A Nanobody Against a Helix-Turn-Helix Protein

The surface this nanobody covers takes in the ends of two helices, a short loop and the small helix that follows it. It belongs to a putative helix-turn-helix regulatory protein from Gammaproteobacteria. All structures and binding outcomes here come from computer prediction rather than measurement.

Target sequence: MSLNSQDWHRADIRVALEKRGTNLRTLSVKAGLAADTLRNALIRPWPKGEKIIAQAIGVEPAVIWPSRYSKQ

Starting nanobody: QVQLVETGGGLVQAGGSLRLSCVASGGISSIISVGWFRQAPGKERDFVAGILIRDGNTYYQDSVKGRFTISRDNAKNTVYLQMNSLKPEDTAVYYCKAYYRRLGSGGGVVPVWGRGTLVTVSS

Co-folded model of the target and the binder:
């Protein structure tokens, strides 16, 4: 049961990727992006990058970034 | 591979309740998360609620918070969406989606969708 809707800390995102055997650099290259470009999704809203990261972890982007996917 | 089947949809009056079920089969021990989505006519498929299977942590879209509850029964390999205080704007086809880890060498995390179940809320 979730008690808050805070965005994941970027350290937790990186750890989650590491537990899946990957990282932002590897995912960037696989997506045809310049190396480590996906780190920009940690800094600011970027739906394409968010989807790539979230799928690699195995959750919806709204789980990682509730603040970016809030609907009224 | 994992397969999902939704049940529990139907016609209900505003203010009523429904419970949707998402039954998983196949390689279910590899499921990481399950989410519910809905698609109203002419709209995009929107996230409604999600649950992390291992931790039990739940997440909700603001518009359903307090009215909908996502839960799991691991013994039945089923995730539920309890929908209370239904409104006409909740009318949609509801889909469950799972992320699971493909077993074996080189396996990654992949999504799978259910077929959907229609919920109609009349005013």
């Amino acid at each position: 049961m979730s008690l808050n809707s805070q965005d994941w800390h970027r350290a937790d995102i990186r750890v989650a990727l590491e537990k899946r055997g990957t990282n932002l650099r590897t995912l960037s290259v696989k997506a045809g992006l310049a190396a480590d470009t996906l780190r920009n999704a940690l800094i600011r809203p970027w739906p394409k990058g968010e989807k790539i990261i979230a799928q690699a972890i195995g959750v919806e982007p709204a789980v990682i970034w509730p603040s970016r996917y809030s609907k009224q | 591979q994992v397969q999902l089947v939704e049940t529990g949809g139907g016609l209900v009056q505003a203010g009523g309740s429904l419970r949707l079920s998402c039954v998983a089969s196949g390689g279910i021990s590899s499921i990481i998360s399950v989410g519910w989505f809905r698609q109203a006519p002419g709209k995009e498929r929107d996230f409604v609620a999600g649950i992390l299977i291992r931790d039990g942590n739940t997440y909700y879209q603001d518009s359903v918070k307090g009215r909908f509850t996502i839960s799991r029964d691991n013994a039945k390999n089923t995730v539920y969406l309890q929908m209370n205080s239904l409104k006409p704007e909740d009318t949609a086809v509801y889909y469950c989606k799972a992320y699971y880890r493909r077993l074996g060498s080189g396996g990654g995390v992949v999504p799978v969708w259910g077929r959907g179940t229609l919920v109609t809320v009349s005013s």

Residues are numbered sequentially along each chain, without an antibody numbering scheme. Swapped residues always belong to the nanobody, and their contact partners to the target. Each variant is made from, and compared with, the parent sequence, meaning the best design so far.

1. Ser33 in CDR1 hydrogen-bonds to the backbone of target Gly58, while Pro111 in CDR3 only grazes Gln55. What is your call on Ser33 to Asp with Pro111 to Ser: keep, cut or indifferent?

Prediction: Cut; binding worsens sharply. The variant finds no reliable placement on the target. Aspartate normally cannot donate a hydrogen bond as serine does, which may matter here, though the two swaps are not separated.

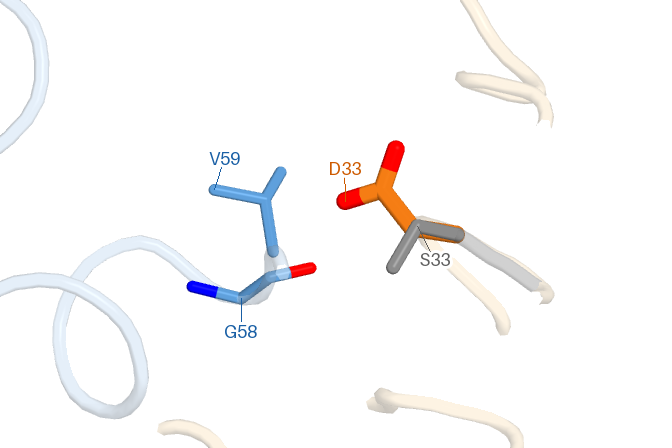
Ser33 to Asp, laid onto the parent pose near target Gly58 and Val59, with the old side chain gray, the new one orange and target residues blue. Each close-up shows one of several predicted models, with close polar atoms joined by dashes; the text counts only contacts that most of the models share.

2. Besides Ser33 at target Gly58, Val109 in CDR3 rests on Ala56. Arg101, also in CDR3, lies against the like-charged Arg20 and hydrogen-bonds to its backbone. How do Ser33 to Ile, Arg101 to Gln and Val109 to Ile affect the thermodynamic favourability of binding?

Prediction: It goes far down. No dependable pose emerges. Isoleucine lacks the serine hydroxyl and adds bulk at both 33 and 109, but any of the swaps could contribute.

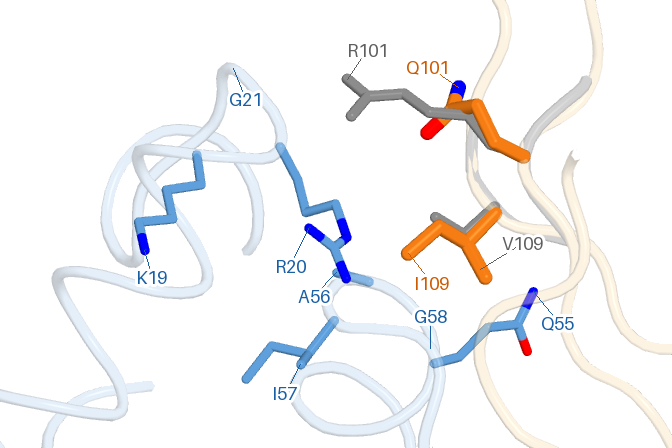
Val109 to Ile and Arg101 to Gln, laid onto the parent pose near target Arg20, Gln55 and Ala56.

3. Lys97 in CDR3 forms a salt bridge with target Glu60, close to where Ser33 meets Gly58. Is the variant with Ser33 to Ile and Lys97 to Arg a stronger or weaker binder than the parent sequence?

Prediction: Much weaker. Its position on the target is uncertain. Arginine preserves the charge, so the lost hydroxyl is a plausible cause, although the larger arginine could also fit poorly.

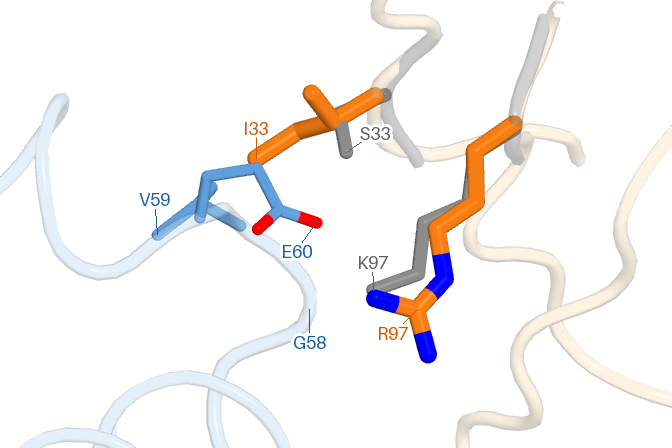
Ser33 to Ile and Lys97 to Arg, laid onto the parent pose by target Gly58, Val59 and Glu60.

4. In CDR3, Leu103 has no lasting contact with the target, and Pro111 just brushes Gln55. Is Leu103 to Pro with Pro111 to Asp an upgrade?

Prediction: No, a large downgrade. The nanobody no longer docks convincingly. Such sparse contacts do not explain this; a new proline or a new charge might disturb the loop's shape.

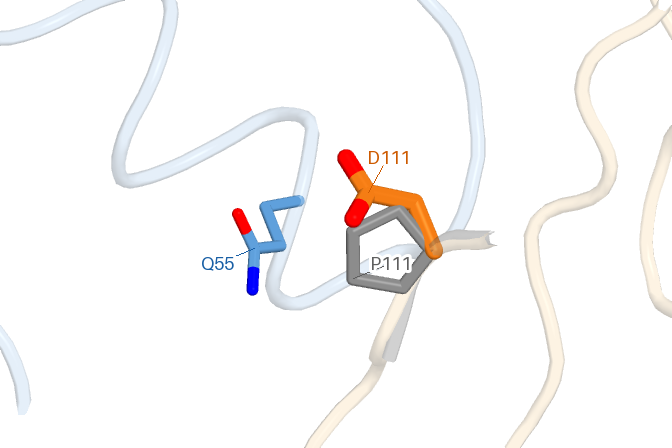
Pro111 to Asp, laid onto the parent pose beside target Gln55.

5. Tyr59 in CDR2 leans on target Val63, Ser33 bonds to Gly58, and Val109 touches Ala56. Would you keep, cut or be indifferent to Ser33 to Gly, Tyr59 to Val and Val109 to Ala together?

Prediction: Cut; binding is far worse. No trustworthy arrangement of the pair appears. All three side chains shrink, probably costing both a hydrogen bond and some close packing.

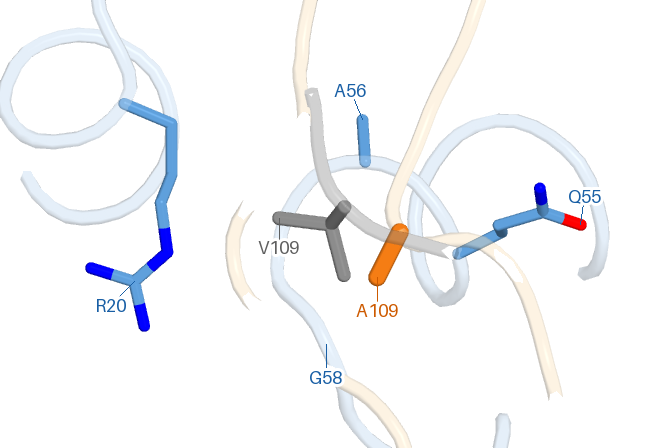
Val109 to Ala, laid onto the parent pose near target Arg20, Gln55, Ala56 and Gly58.

6. Ile32 in CDR1 nestles against target Arg20 and Gly58, and Val109 against Ala56. What happens to the favourability of binding with Ile32 to Pro and Val109 to Ser?

Prediction: It drops steeply. The pose becomes unreliable. Both swaps give up a branched, nonpolar side chain that may be needed against these helix ends, and proline also restricts the CDR1 backbone.

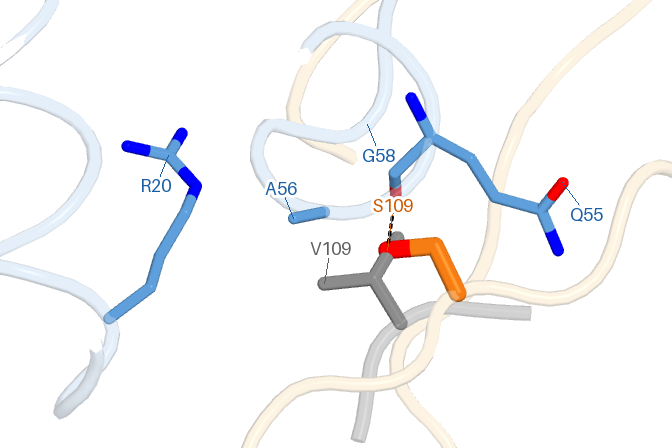
Val109 to Ser, with target Arg20, Gln55, Ala56 and Gly58.

7. Nanobody Gly56 in CDR2 makes no regular target contact, whereas Ser33 has its bond to Gly58. Do Ser33 to Pro and Gly56 to Ala make a stronger or weaker binder?

Prediction: Weaker, by a wide margin. The model cannot settle on a placement. Proline has no hydrogen bond donor to offer, and alanine might separately strain a turn that relies on glycine.

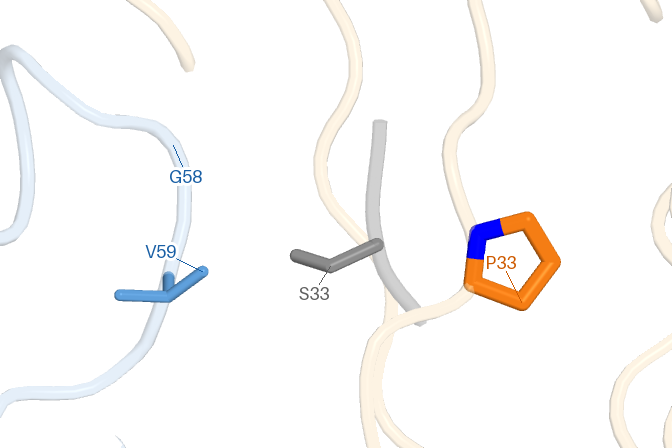
Ser33 to Pro, with target Gly58 and Val59.

8. Tyr99 in CDR3 lies across target Gln55, Gly58, Val59 and Glu60, and hydrogen-bonds to Glu60. Is Tyr99 to Gly an upgrade?

Prediction: No, a severe downgrade. No credible pose remains. This swap stands alone, so the loss belongs to position 99. Glycine removes both ring and hydroxyl, probably leaving a gap over the target loop.

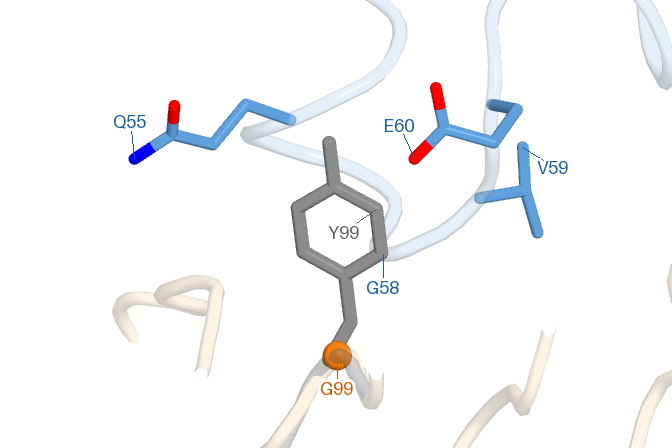
Tyr99 to Gly, laid onto the parent pose over target Gln55, Gly58, Val59 and Glu60.

9. Tyr59 contacts target Val63, and Arg101 sits against Arg20, bonded to its backbone. What is your call on Tyr59 to Trp with Arg101 to Leu?

Prediction: Indifferent; binding is about flat, and the parent sequence stays. Trp59 keeps Val63 and also reaches Asn4, while Leu101 has no steady partner. The Arg101 contacts appear dispensable and a larger ring tolerated, though opposing effects could be cancelling.

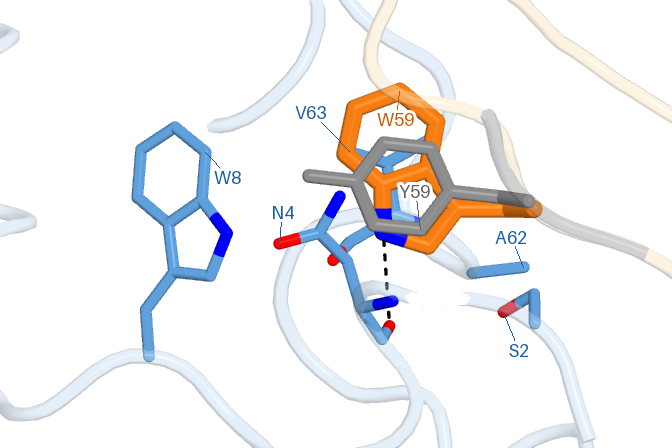
Tyr59 to Trp, with target Asn4, Trp8, Ala62 and Val63.

10. Ser33 bonds to the target backbone at Gly58, and nanobody Gly56 has no consistent partner. How does the favourability of binding respond to Ser33 to Ile with Gly56 to Arg?

Prediction: It falls a long way. The docking is again uncertain. Every variant that replaces Ser33 shares this fate, suggesting that its small hydroxyl side chain matters, although it is never swapped alone.

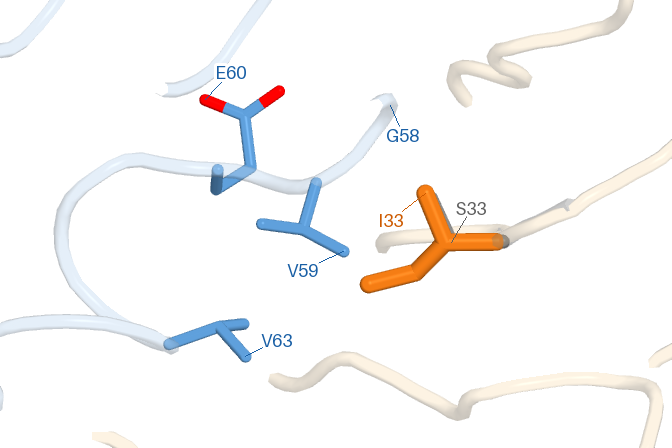
Ser33 to Ile, laid onto the parent pose near target Gly58, Val59, Glu60 and Val63.

11. In CDR2, Leu52 rests on target Val59 and Thr58 makes no stable contact; in CDR3, Pro111 skims Gln55. Is the variant with Leu52 to Ile, Thr58 to Ile and Pro111 to Ser stronger or weaker than the parent sequence?

Prediction: Stronger, and it becomes the parent sequence. Ile52 touches Trp8 as well as Val59, Ile58 reaches Met1, and Ser111 has no steady contact. The unchanged Tyr59 gains Ala62 and Pro66. Broader nonpolar packing is the likely reason, but no single swap can claim the credit.

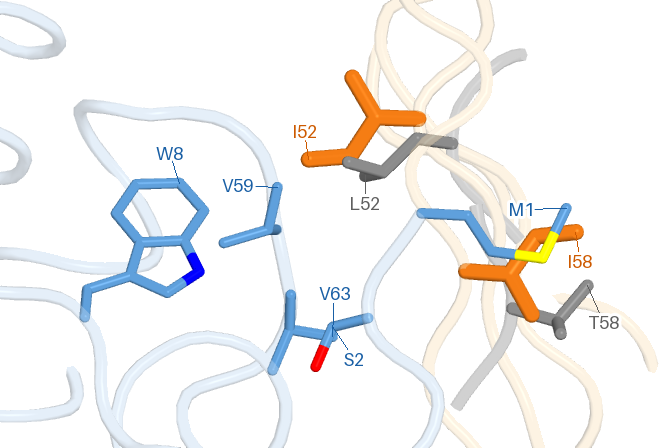
Leu52 to Ile and Thr58 to Ile, with target Met1, Trp8, Val59 and Val63.

12. Asp55 in CDR2 has no regular contact, and Arg101 still presses against target Arg20. Is Asp55 to Asn with Arg101 to Pro an upgrade?

Prediction: Yes, an upgrade, and both swaps carry forward. Neither new residue holds a target contact. Removing a positive charge beside Arg20 may help, but the earlier Leu101 variant does that too without a net gain. Proline's stiffening of the loop, or Asn55, could make the difference.

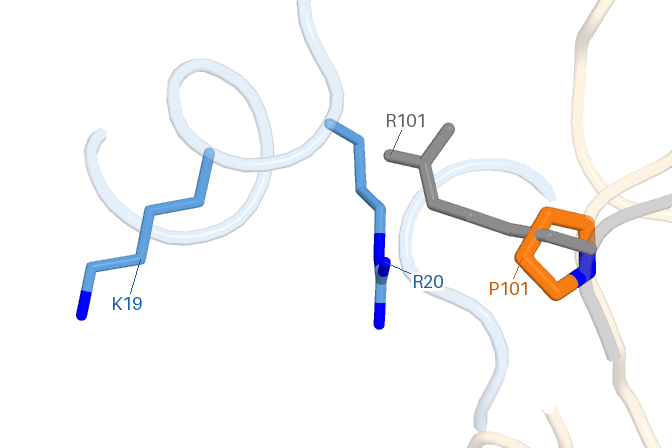
Arg101 to Pro, with target Lys19 and Arg20.

13. Ile32 touches target Arg20 and Gly58. In CDR3, the Val109 backbone now hydrogen-bonds to Gln55, which Val110 only grazes. Keep, cut or indifferent for Ile32 to Leu, Val109 to Ser and Val110 to Ala?

Prediction: Cut; binding worsens greatly. Leu32 retains Arg20 but loses Gly58, and Ala110 still grazes Gln55. Ser109 keeps the backbone bond and adds hydrogen bonds to the main chain of Gln55, Ala56 and Gly58, while nanobody Gly108 bonds to the Arg20 backbone. Perhaps these bonds, which compete with water, cannot repay the lost nonpolar fit.

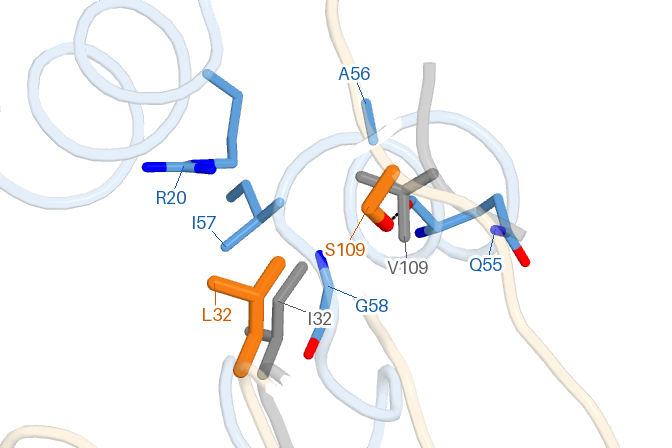
Val109 to Ser and Ile32 to Leu, with target Arg20, Gln55, Ala56 and Gly58.

14. Tyr59 now hydrogen-bonds to target Trp8 and contacts Val63. Tyr99 spans Gln55 and Gly58 through Glu60, bonding to the glutamate. How is the favourability of binding affected by Tyr59 to Ser with Tyr99 to Leu?

Prediction: It goes down heavily. The variant has no well-defined pose. Two aromatic rings disappear at once, and leucine cannot supply the hydrogen bond to Glu60.

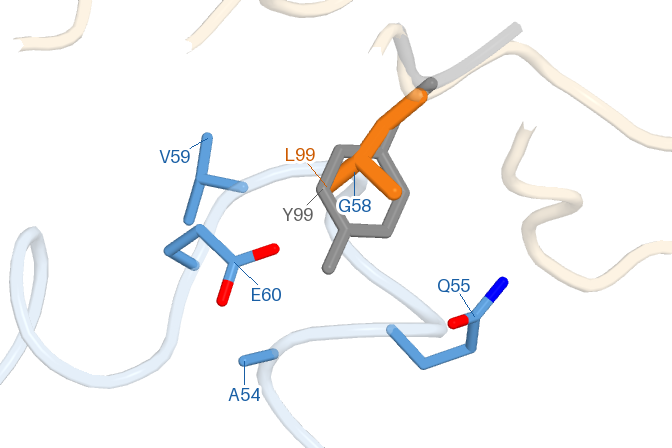
Tyr99 to Leu, laid onto the parent pose over target Gln55, Gly58, Val59 and Glu60.

15. Tyr59 engages target Trp8 and Val63, while Ser111 lightly touches Gln55. Do Tyr59 to Ser and Ser111 to Gly give a stronger or weaker binder?

Prediction: Weaker. Ser59 still meets Val63 but loses the bond to Trp8, probably because it is too short, and Gly111 stays at the fringe of Gln55. The milder loss here suggests that replacing Tyr99 adds to the damage in the previous variant.

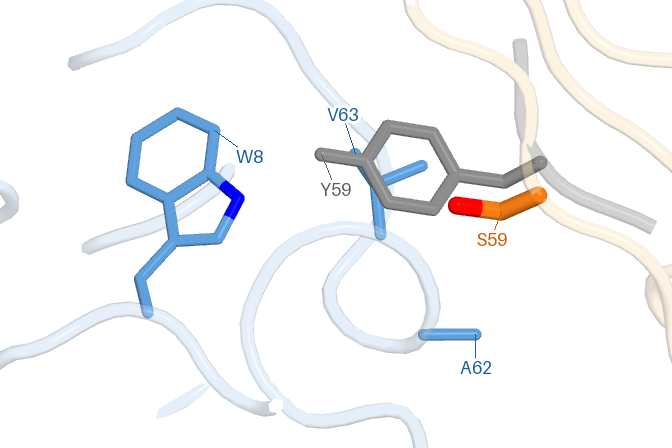
Tyr59 to Ser, with target Trp8, Ala62 and Val63.

16. Arg54 in CDR2 makes no sustained contact with the target. Is Arg54 to Asp an upgrade?

Prediction: Yes, an upgrade, and it is kept. Asp54 has no steady contact either, so direct interactions do not explain the gain. The charge reversal may suit, at longer range, a target rich in basic residues such as Arg20.

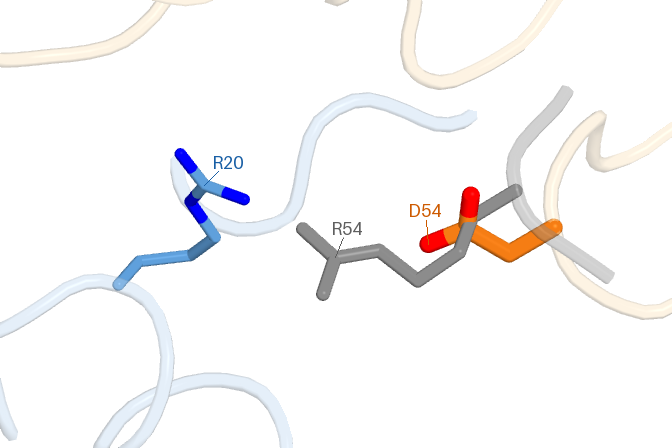
Arg54 to Asp, with target Arg20.

This last variant is the best overall, with a confidently modelled interface and far better predicted binding than the start. It carries Leu52 to Ile, Arg54 to Asp, Asp55 to Asn, Thr58 to Ile, Arg101 to Pro and Pro111 to Ser.

Final nanobody: QVQLVETGGGLVQAGGSLRLSCVASGGISSIISVGWFRQAPGKERDFVAGIIIDNGNIYYQDSVKGRFTISRDNAKNTVYLQMNSLKPEDTAVYYCKAYYPRLGSGGGVVSVWGRGTLVTVSS

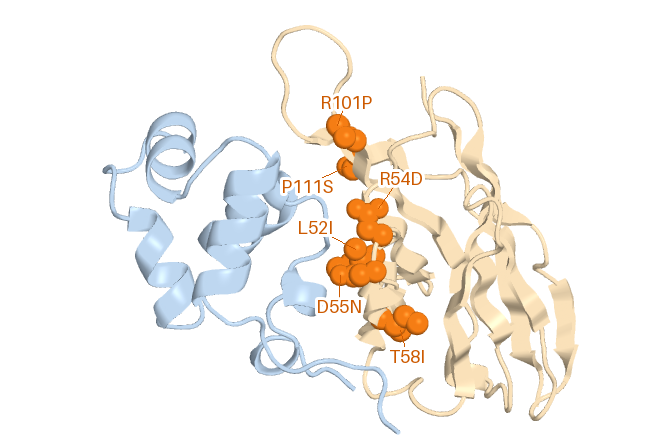
The whole final complex, with the target pale blue, the nanobody pale orange and side chains that differ from the start as orange spheres.

The predictions favor a binder built around the target's loop from Gly58 to Glu60. They call for tyrosine at 99 to cover that loop and bond to Glu60, lysine at 97 to pair with the same glutamate, and a small hydroxyl at 33 for the Gly58 backbone. Of these, only position 99 is tested alone.

Around this centre they favor nonpolar side chains: Ile32 against target Arg20 and Gly58, Val109 beside Gln55, and Ile52 on Trp8, Val59 and Val63. Position 59 suits a large aromatic ring over Ala62, Val63 and Pro66. In the unchanged nanobody framework, Phe37 and Phe47 flank target Glu60, Asp46 pairs with Lys71, and the Tyr60 backbone bonds to Asn4.

The predictions argue against replacing Ser33, shrinking either interface tyrosine, or trading the fit of Ile32 and Val109 for extra hydrogen bonds. They also prefer aspartate to arginine at 54 and, less certainly, an uncharged residue at 101 near target Arg20.